# Mutating a nanobody against lipid A phosphoethanolamine transferase

The target is lipid A phosphoethanolamine transferase from an unclassified Flavobacterium.

Target sequence, possibly a single domain: MALILIIYRRYLWFSSLEYQSSFAGSNNRNTINTTLYENLLLRYFGKNWIGADIAFRYNATLDGFQNNSYLEFGRKFTPNNMFYIHPSVAFGGQKAYNYGIEVGILTLF

Starting nanobody, numbered sequentially like the target: QVQLQESGGGLVQAGGSLRLSCAASGRTDNTKLTAWFRQTPGKEREFVAAISRSGGSTLYADSVKGRLTISRGNAKNTVSLQMNVLKPDDTAVYYCAAMWRIYAYVTFYWGQGTQVTVSS

The predicted pose of the binder on its target:
């Protein structure tokens, strides 16, 4: 497992390599065996942020890659509420989608 | 959103050891890693160590490698920093921080800090 966190001025780079598994009990054979390698680069501009992420995900159960990448722009319009736009693309032999755009509001409680 | 409480600071002679602890409460589900930082008066906070949410990945500043060990406690959202072979240069206020993340948005929640003083 690997971890990188670098914060410099208004930039953040986060990288991780994780293995995700569910254990099946004696009565459940639905196993998740996924290796995820992810990189996030983020820059802040006052109340705004822009980020780019790329994730490589190998699903051992499906024997294939479910990768994706996204860009994100967002803005805090109150201390606890923010707007974002999140276009993404997927790639890999076992991808679950081609592309998408999510727009929404996040509220921090 | 996430509350952090440090404990375990104090006064110790050079070459000695301390174990710092950080207990997290609140909305910890989006916490991706927990880190320790330290700060001396008049300087910016310095990264010390980080541990992933799963506990499987750790990261250390070069200045503390081999002397400090970050680890997760049990399932109580607790992170510890074992500090060995302490030097006067390790004197600082030590802060626990949680990296909270949703999509690309990242923010840090901070504890109040615990003083570590290493005397000659």
């Amino acid at each position: 497992m690997a971890l990188i966190l670098i914060i410099y001025r208004r930039y953040l780079w986060f990288s991780s390599l994780e293995y995700q598994s569910s254990f099946a009990g004696s009565n459940n054979r639905n196993t998740i065996n996924t290796t995820l390698y992810e990189n996030l680069l983020l820059r802040y501009f006052g109340k705004n942020w822009i980020g780019a992420d790329i994730a490589f995900r190998y699903n051992a159960t499906l024997d294939g890659f479910q990768n994706n990448s996204y860009l994100e722009f967002g803005r805090k319009f109150t201390p606890n509420n923010m707007f974002y736009i999140h276009p993404s693309v997927a790639f890999g032999g076992q991808k679950a989608y081609n592309y998408g755009i999510e727009v929404g509001i996040l509220t921090l409680f | 959103q996430v509350q952090l409480q440090e404990s375990g600071g104090g006064l110790v002679q050079a070459g000695g050891s301390l174990r710092l602890s950080c207990a997290a409460s609140g909305r910890t589900d989006n916490t991706k890693l927990t880190a320790w930082f330290r700060q001396t008066p008049g300087k910016e906070r310095e990264f010390v160590a980080a541990i992933s949410r799963s506990g499987g990945s750790t990261l250390y500043a070069d200045s503390v490698k081999g002397r400090l060990t970050i680890s997760r406690g049990n399932a109580k959202n607790t992170v510890s920093l074992q500090m060995n072979v302490l030097k006067p240069d390790d004197t600082a206020v030590y802060y626990c921080a949680a990296m909270w993340r949703i999509y690309a948005y990242v923010t840090f929640y901070w504890g109040q800090g615990t003083q570590v003083t290493v005397s000659s």

All structures and binding effects here are computed predictions, and none has been measured.

1. We begin with Y105D. In the binder's CDR3, Tyr105 rests against target Trp49 and Met82, and its backbone hydrogen-bonds to Glu72. Think of this mutation as a large predicted downgrade to binding. No reliable pose emerges, plausibly because a small, charged carboxylate suits that hydrophobic patch poorly. The starting design remains our incumbent, the best so far and the parent of the next mutant.

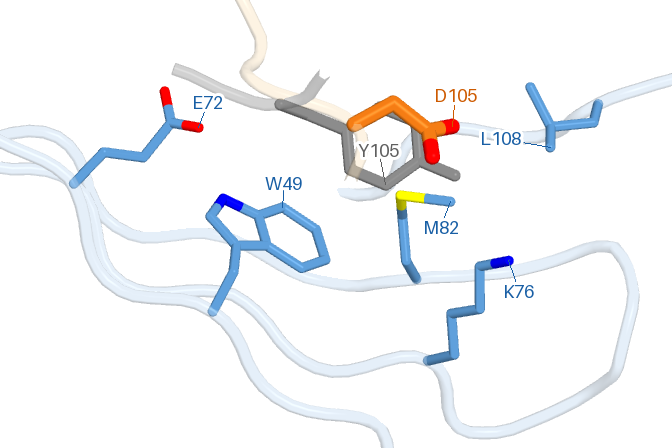
Y105D near target Trp49, Glu72 and Met82, with the old side chain gray, the new one orange and target residues blue. Throughout, dashed lines are the polar contacts of just the one model drawn; the text goes by what most predictions agree on, which may be fewer bonds.

2. F108K replaces a CDR3 ring that lies against target Leu5, Ile7 and Leu12. Versus the incumbent, this mutant is predicted to bind far worse. It cannot be placed with confidence, though burying a charge among aliphatic side chains is a likely cost.

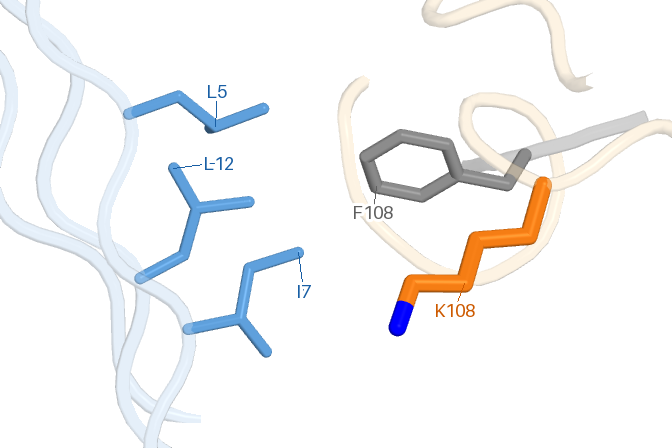
F108K, overlaid on the earlier design's pose, beside target Leu5, Ile7 and Leu12.

3. G56E adds a side chain in CDR2, where Gly56 only grazes target Met1. The modelled outcome is a complex of about the same stability. Glu56 now leans on Met1, apparently to little benefit, and the incumbent stays.

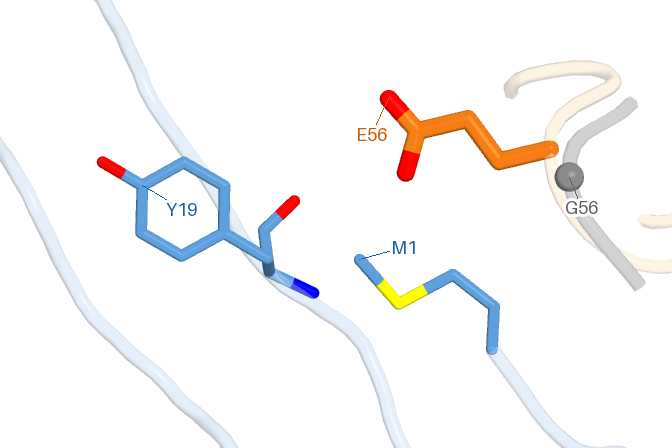
G56E with target Met1 and Tyr19.

4. M99Y changes a CDR3 methionine that sits against target Phe14. The computed binding call is much weakened relative to the incumbent. Tyr99 still meets Phe14, so the contacts alone do not explain the loss.

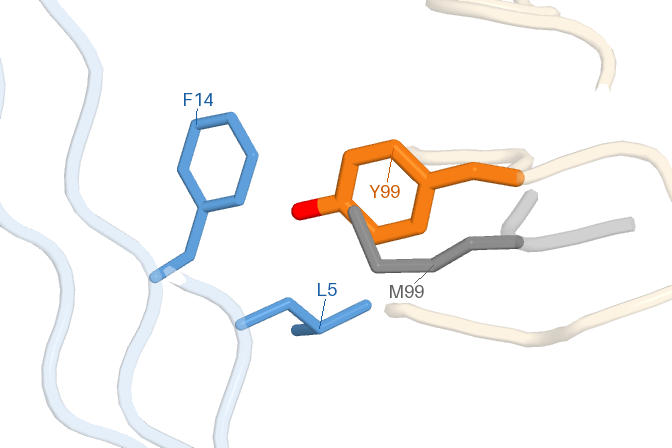
M99Y with target Leu5 and Phe14.

5. L59F enlarges a CDR2 leucine that brushes target Leu3 and Leu5. The predicted effect on binding is roughly neutral, and the mutation is not kept. Phe59 settles on target Leu3, and binder Ser57 gains a hydrogen bond to the target's Met1 backbone. However, binder Leu33 leaves target Leu5 and Phe14, and binder Phe108 leaves target Leu12. Gains and losses may cancel.

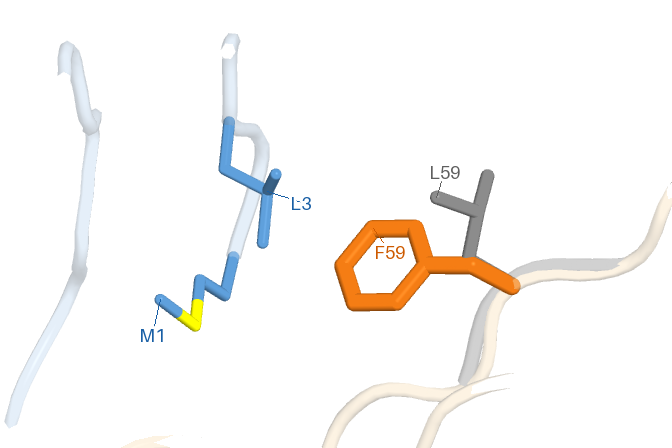
L59F near target Met1 and Leu3, with the old binder overlaid on the new pose.

6. A104M lengthens a CDR3 alanine that touches target Glu72 and hydrogen-bonds through its backbone to Tyr70 and Glu72. Think of it as a steep downgrade in expected binding. Met104 reaches further, to target residues including Leu40, Gly51 and Asp53, but both it and binder Tyr103 lose their backbone bonds to target Tyr70. The extra bulk probably pushes the loop out of position.

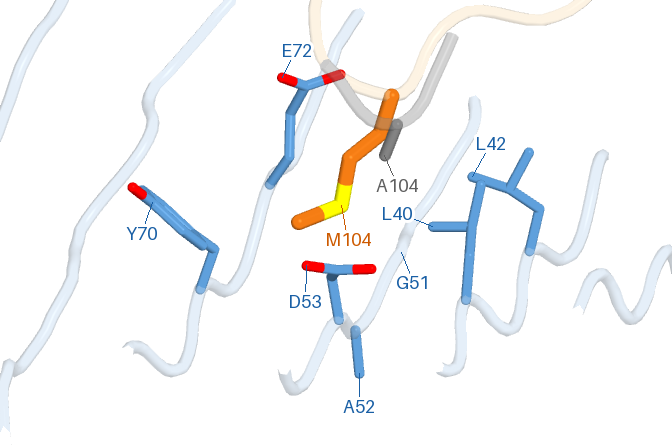
A104M among target Leu40, Gly51, Asp53, Tyr70 and Glu72.

7. G56R returns to the binder glycine that skims target Met1. Versus the incumbent, this mutant is predicted to bind better, and it takes over. Arg56 lies against Met1 and hydrogen-bonds to the backbone of target Tyr19. Glutamate also reaches Met1, so the likely difference is arginine's long side chain and its ability to donate a hydrogen bond.

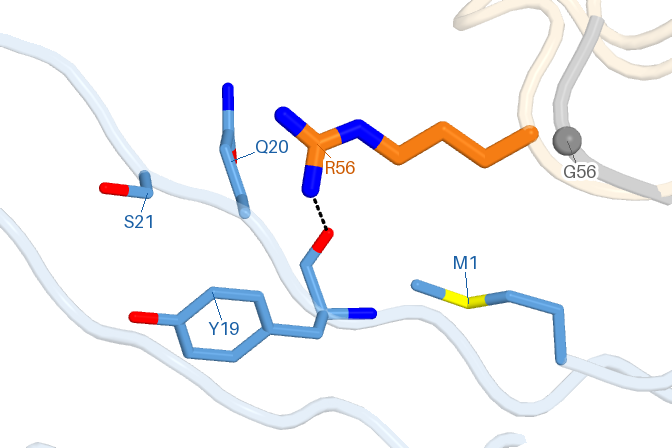
G56R with target Met1, Tyr19, Gln20 and Ser21.

8. L59P, made with Arg56 in place, swaps a binder leucine in light contact with target Leu3. The computed outcome is a less stable complex. Pro59 makes no lasting contact, and binder Ser52 loses its hydrogen bond to target Glu18, although binder Gln1 gains one to target Asn80. Proline constrains the backbone and may distort CDR2.

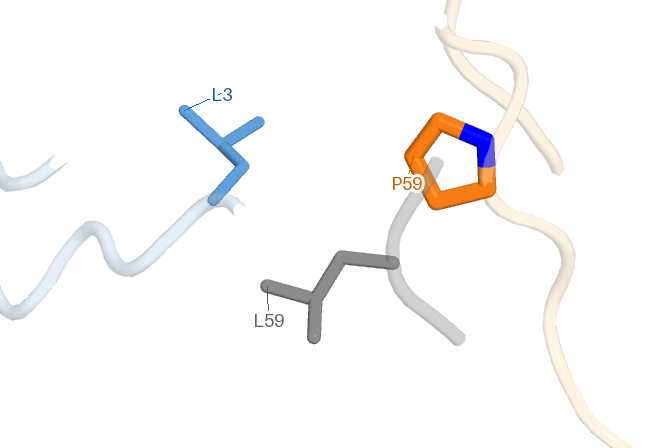
L59P beside target Leu3.

9. S57Y puts a ring on a CDR2 position that sits loosely by target Met1, Ala2, Leu3, Leu17 and Glu18. The predicted call is weaker binding than the incumbent's. Tyr57 rests on Met1, while the bond from binder Ser52 to target Glu18 disappears. A large residue may hold this loop away from the glutamate.

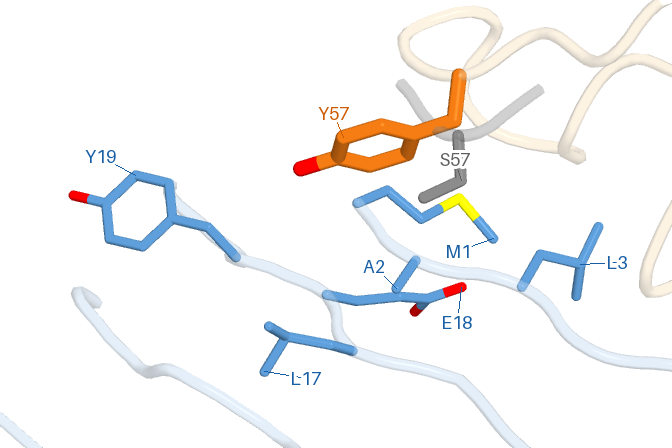
S57Y with target Met1, Ala2, Leu3, Leu17 and Glu18.

10. R101Y replaces a CDR3 arginine that forms salt bridges with target Glu38 and Asp53, touches Leu40 and hydrogen-bonds to Tyr70. The effect on modelled binding is severely detrimental. Tyr101 finds no stable partner, and binder Tyr103 and Ala104 lose their backbone bonds to target Tyr70. Binder Lys32 picks up a salt bridge with target Glu38, but that seems a poor substitute for a positive charge serving both acids.

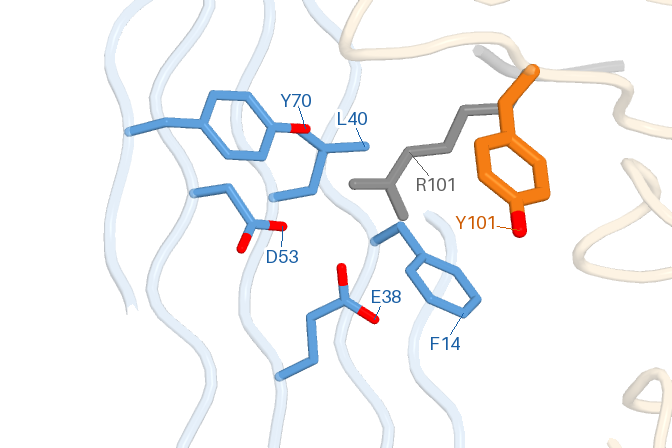
R101Y with target Glu38, Leu40, Asp53 and Tyr70.

11. T107H alters a CDR3 threonine that scarcely reaches target Tyr44. Think of it as a predicted upgrade to binding, which joins G56R in the incumbent. His107 lies against target Leu108, perhaps because its ring offers a broader surface. Shifts elsewhere may also matter: binder Leu59 gains target Leu3 and Ile4, while binder Met99 and Phe108 let go of target Leu5.

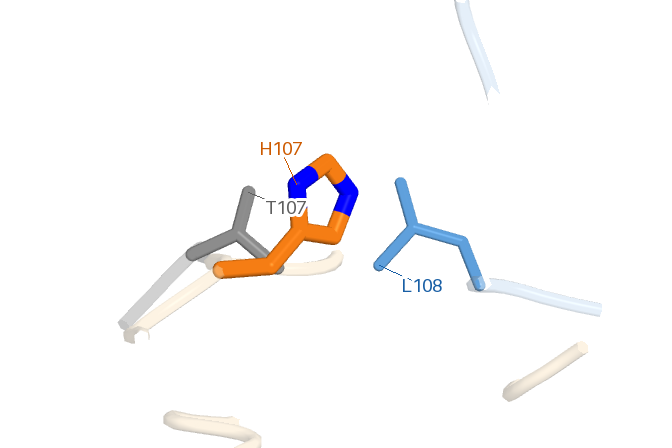
T107H beside target Leu108.

12. L59F comes up again, now with binder Leu59 seated against target Leu3, Ile4 and Leu5. Versus this incumbent, the mutant is expected to bind worse. Phe59 contacts target Met1, Ala2 and Leu3 instead. Binder Leu33 again loses target Leu5 and Phe14, and binder Ser52 loses target Glu18. The once-neutral mutation probably has more to disturb in this background.

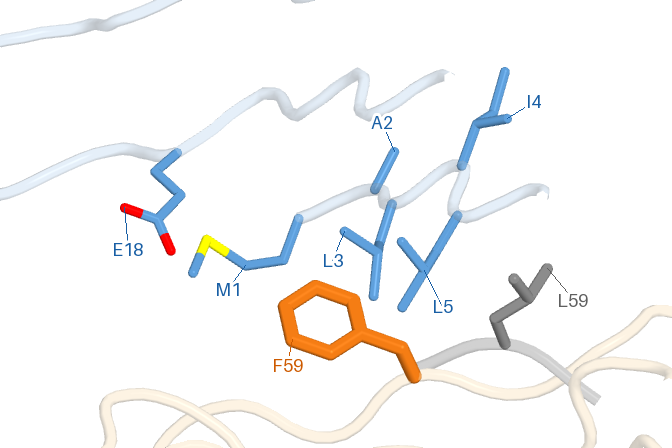
L59F with target Met1 through Leu5 and Glu18.

13. L33Y changes a CDR1 leucine nestled against target Leu3, Leu5 and Phe14. The predicted outcome is a destabilized complex. Tyr33 keeps only Phe14, and binder Ser52 and Ser54 both lose hydrogen bonds to target Glu18. The larger ring may fit poorly and displace neighboring CDR2.

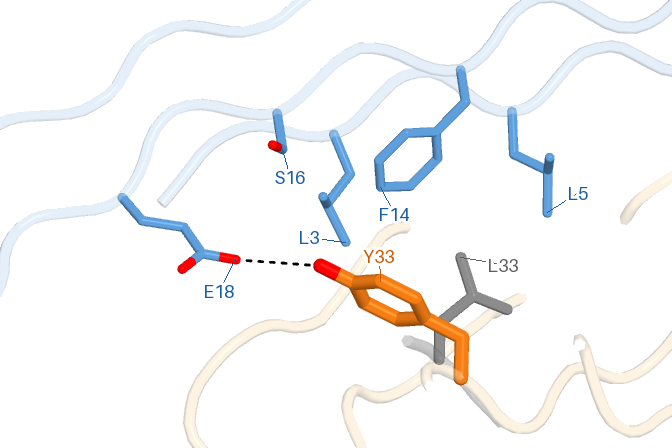
L33Y with target Leu3, Leu5, Phe14 and Glu18.

14. K32A/L59Y changes binder Lys32, which has no persistent target contact, and binder Leu59, which lies on target Leu3, Ile4 and Leu5. The computed binding call is improved, and the double mutant becomes the incumbent. Ala32 also lacks a steady partner. Tyr59 keeps the leucine's contacts and extends to target Ile6, while binder Gln1 gains a backbone hydrogen bond with target Phe109. Tyrosine's coverage of the strand, which phenylalanine does not achieve, could explain the gain, but neither mutation is tested alone.

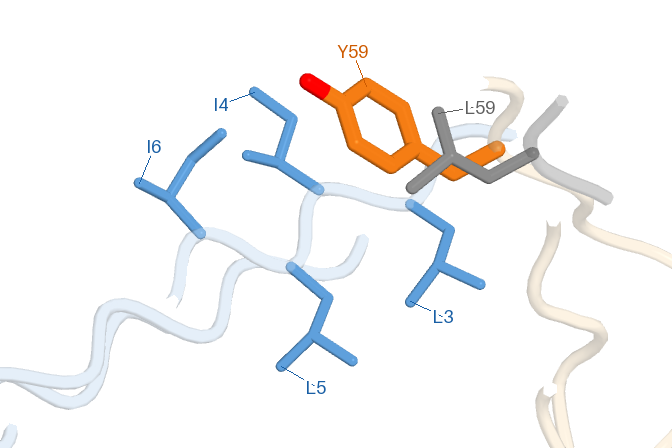
L59Y alongside target Leu3, Ile4, Leu5 and Ile6.

15. R101H/V106L makes two changes in CDR3. Arg101 pairs with target Glu38 and Asp53 and contacts Phe14, Leu40 and Tyr70. Binder Val106 touches target Leu42 and bonds through its backbone to Tyr44. The predicted effect on binding is strongly detrimental, and there is no trustworthy pose to inspect. Short, mostly neutral histidine probably cannot keep the salt bridges, echoing R101Y, though the added bulk of V106L may contribute.

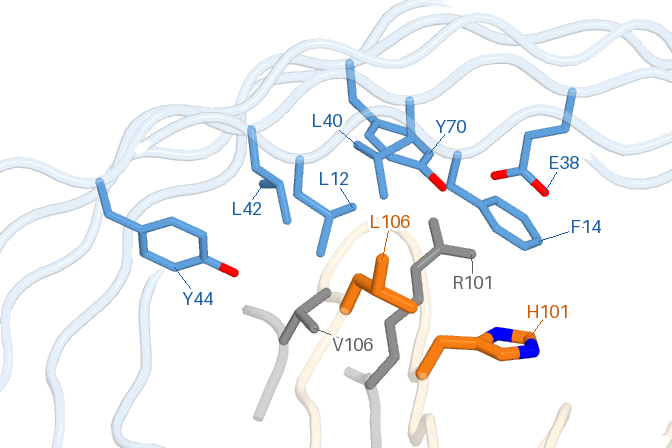
R101H/V106L with target Glu38, Leu40, Leu42, Tyr44 and Tyr70.

16. Y105T shrinks the binder tyrosine that now covers target Trp49, Met82 and Leu106, with its backbone bonded to Glu72. Think of it as a downgrade in predicted binding. Thr105 keeps these partners and adds a hydrogen bond to Glu72, but among other shifts, binder Leu33 loses target Leu5 and Phe14, and binder Ser52 loses target Glu18. Together with Y105D, this suggests that the patch prefers a broad ring to a small polar group.

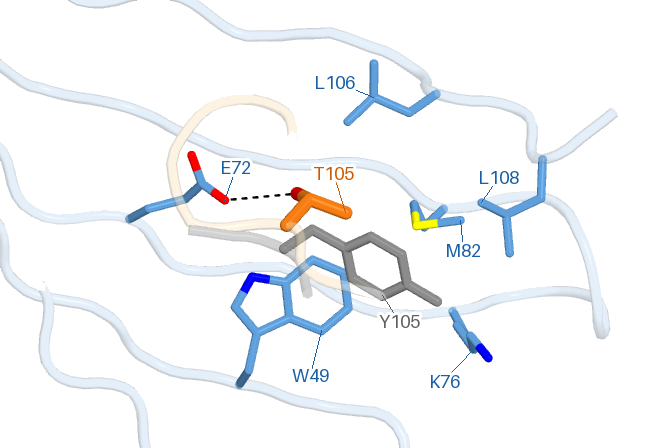
Y105T with target Trp49, Glu72, Met82 and Leu106.

The best design overall is mutant 14, carrying K32A/G56R/L59Y/T107H, and it is predicted to bind far better than the start, with a confidently modelled interface.

Final sequence: QVQLQESGGGLVQAGGSLRLSCAASGRTDNTALTAWFRQTPGKEREFVAAISRSGRSTYYADSVKGRLTISRGNAKNTVSLQMNVLKPDDTAVYYCAAMWRIYAYVHFYWGQGTQVTVSS

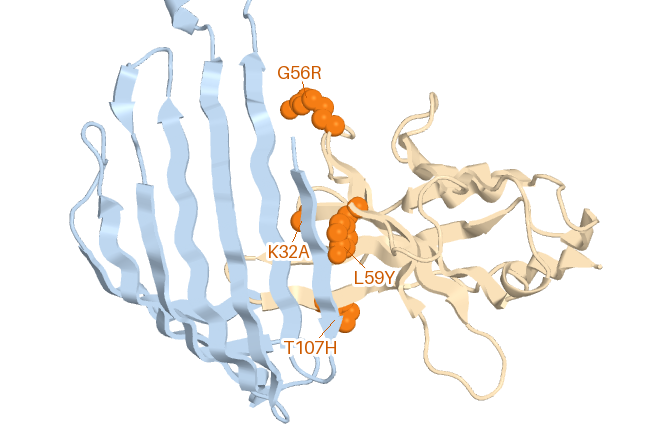
The final complex, with the target pale blue, the binder pale orange and the side chains of K32A/G56R/L59Y/T107H as orange spheres.

So what does this target want? The predictions favor an interface built on CDR3. Binder Arg101 supplies a long, positive side chain for target Glu38 and Asp53. A small binder Ala104 lets the loop's backbone bond to target Tyr70 and Glu72. The binder's Tyr105 ring covers target Trp49, Met82 and Leu106, its Phe108 covers target Ile7 and Leu12, and its flexible Met99 meets target Phe14.

Around that core, they favor binder Arg56 as a donor to the target's Tyr19 backbone, binder His107 against target Leu108, and leucine at binder position 33. Binder Tyr59, tested only with Ala32, runs along the target strand from Leu3 to Ile6, while binder serines 52, 54 and 57 hydrogen-bond to target Glu18.

The predictions argue against charge at binder positions 105 and 108, loss of the arginine at 101, proline at 59, and extra bulk at 33, 57, 99 or 104. In these models, a new contact tends to be a poor trade when it costs hydrogen bonds the interface already has.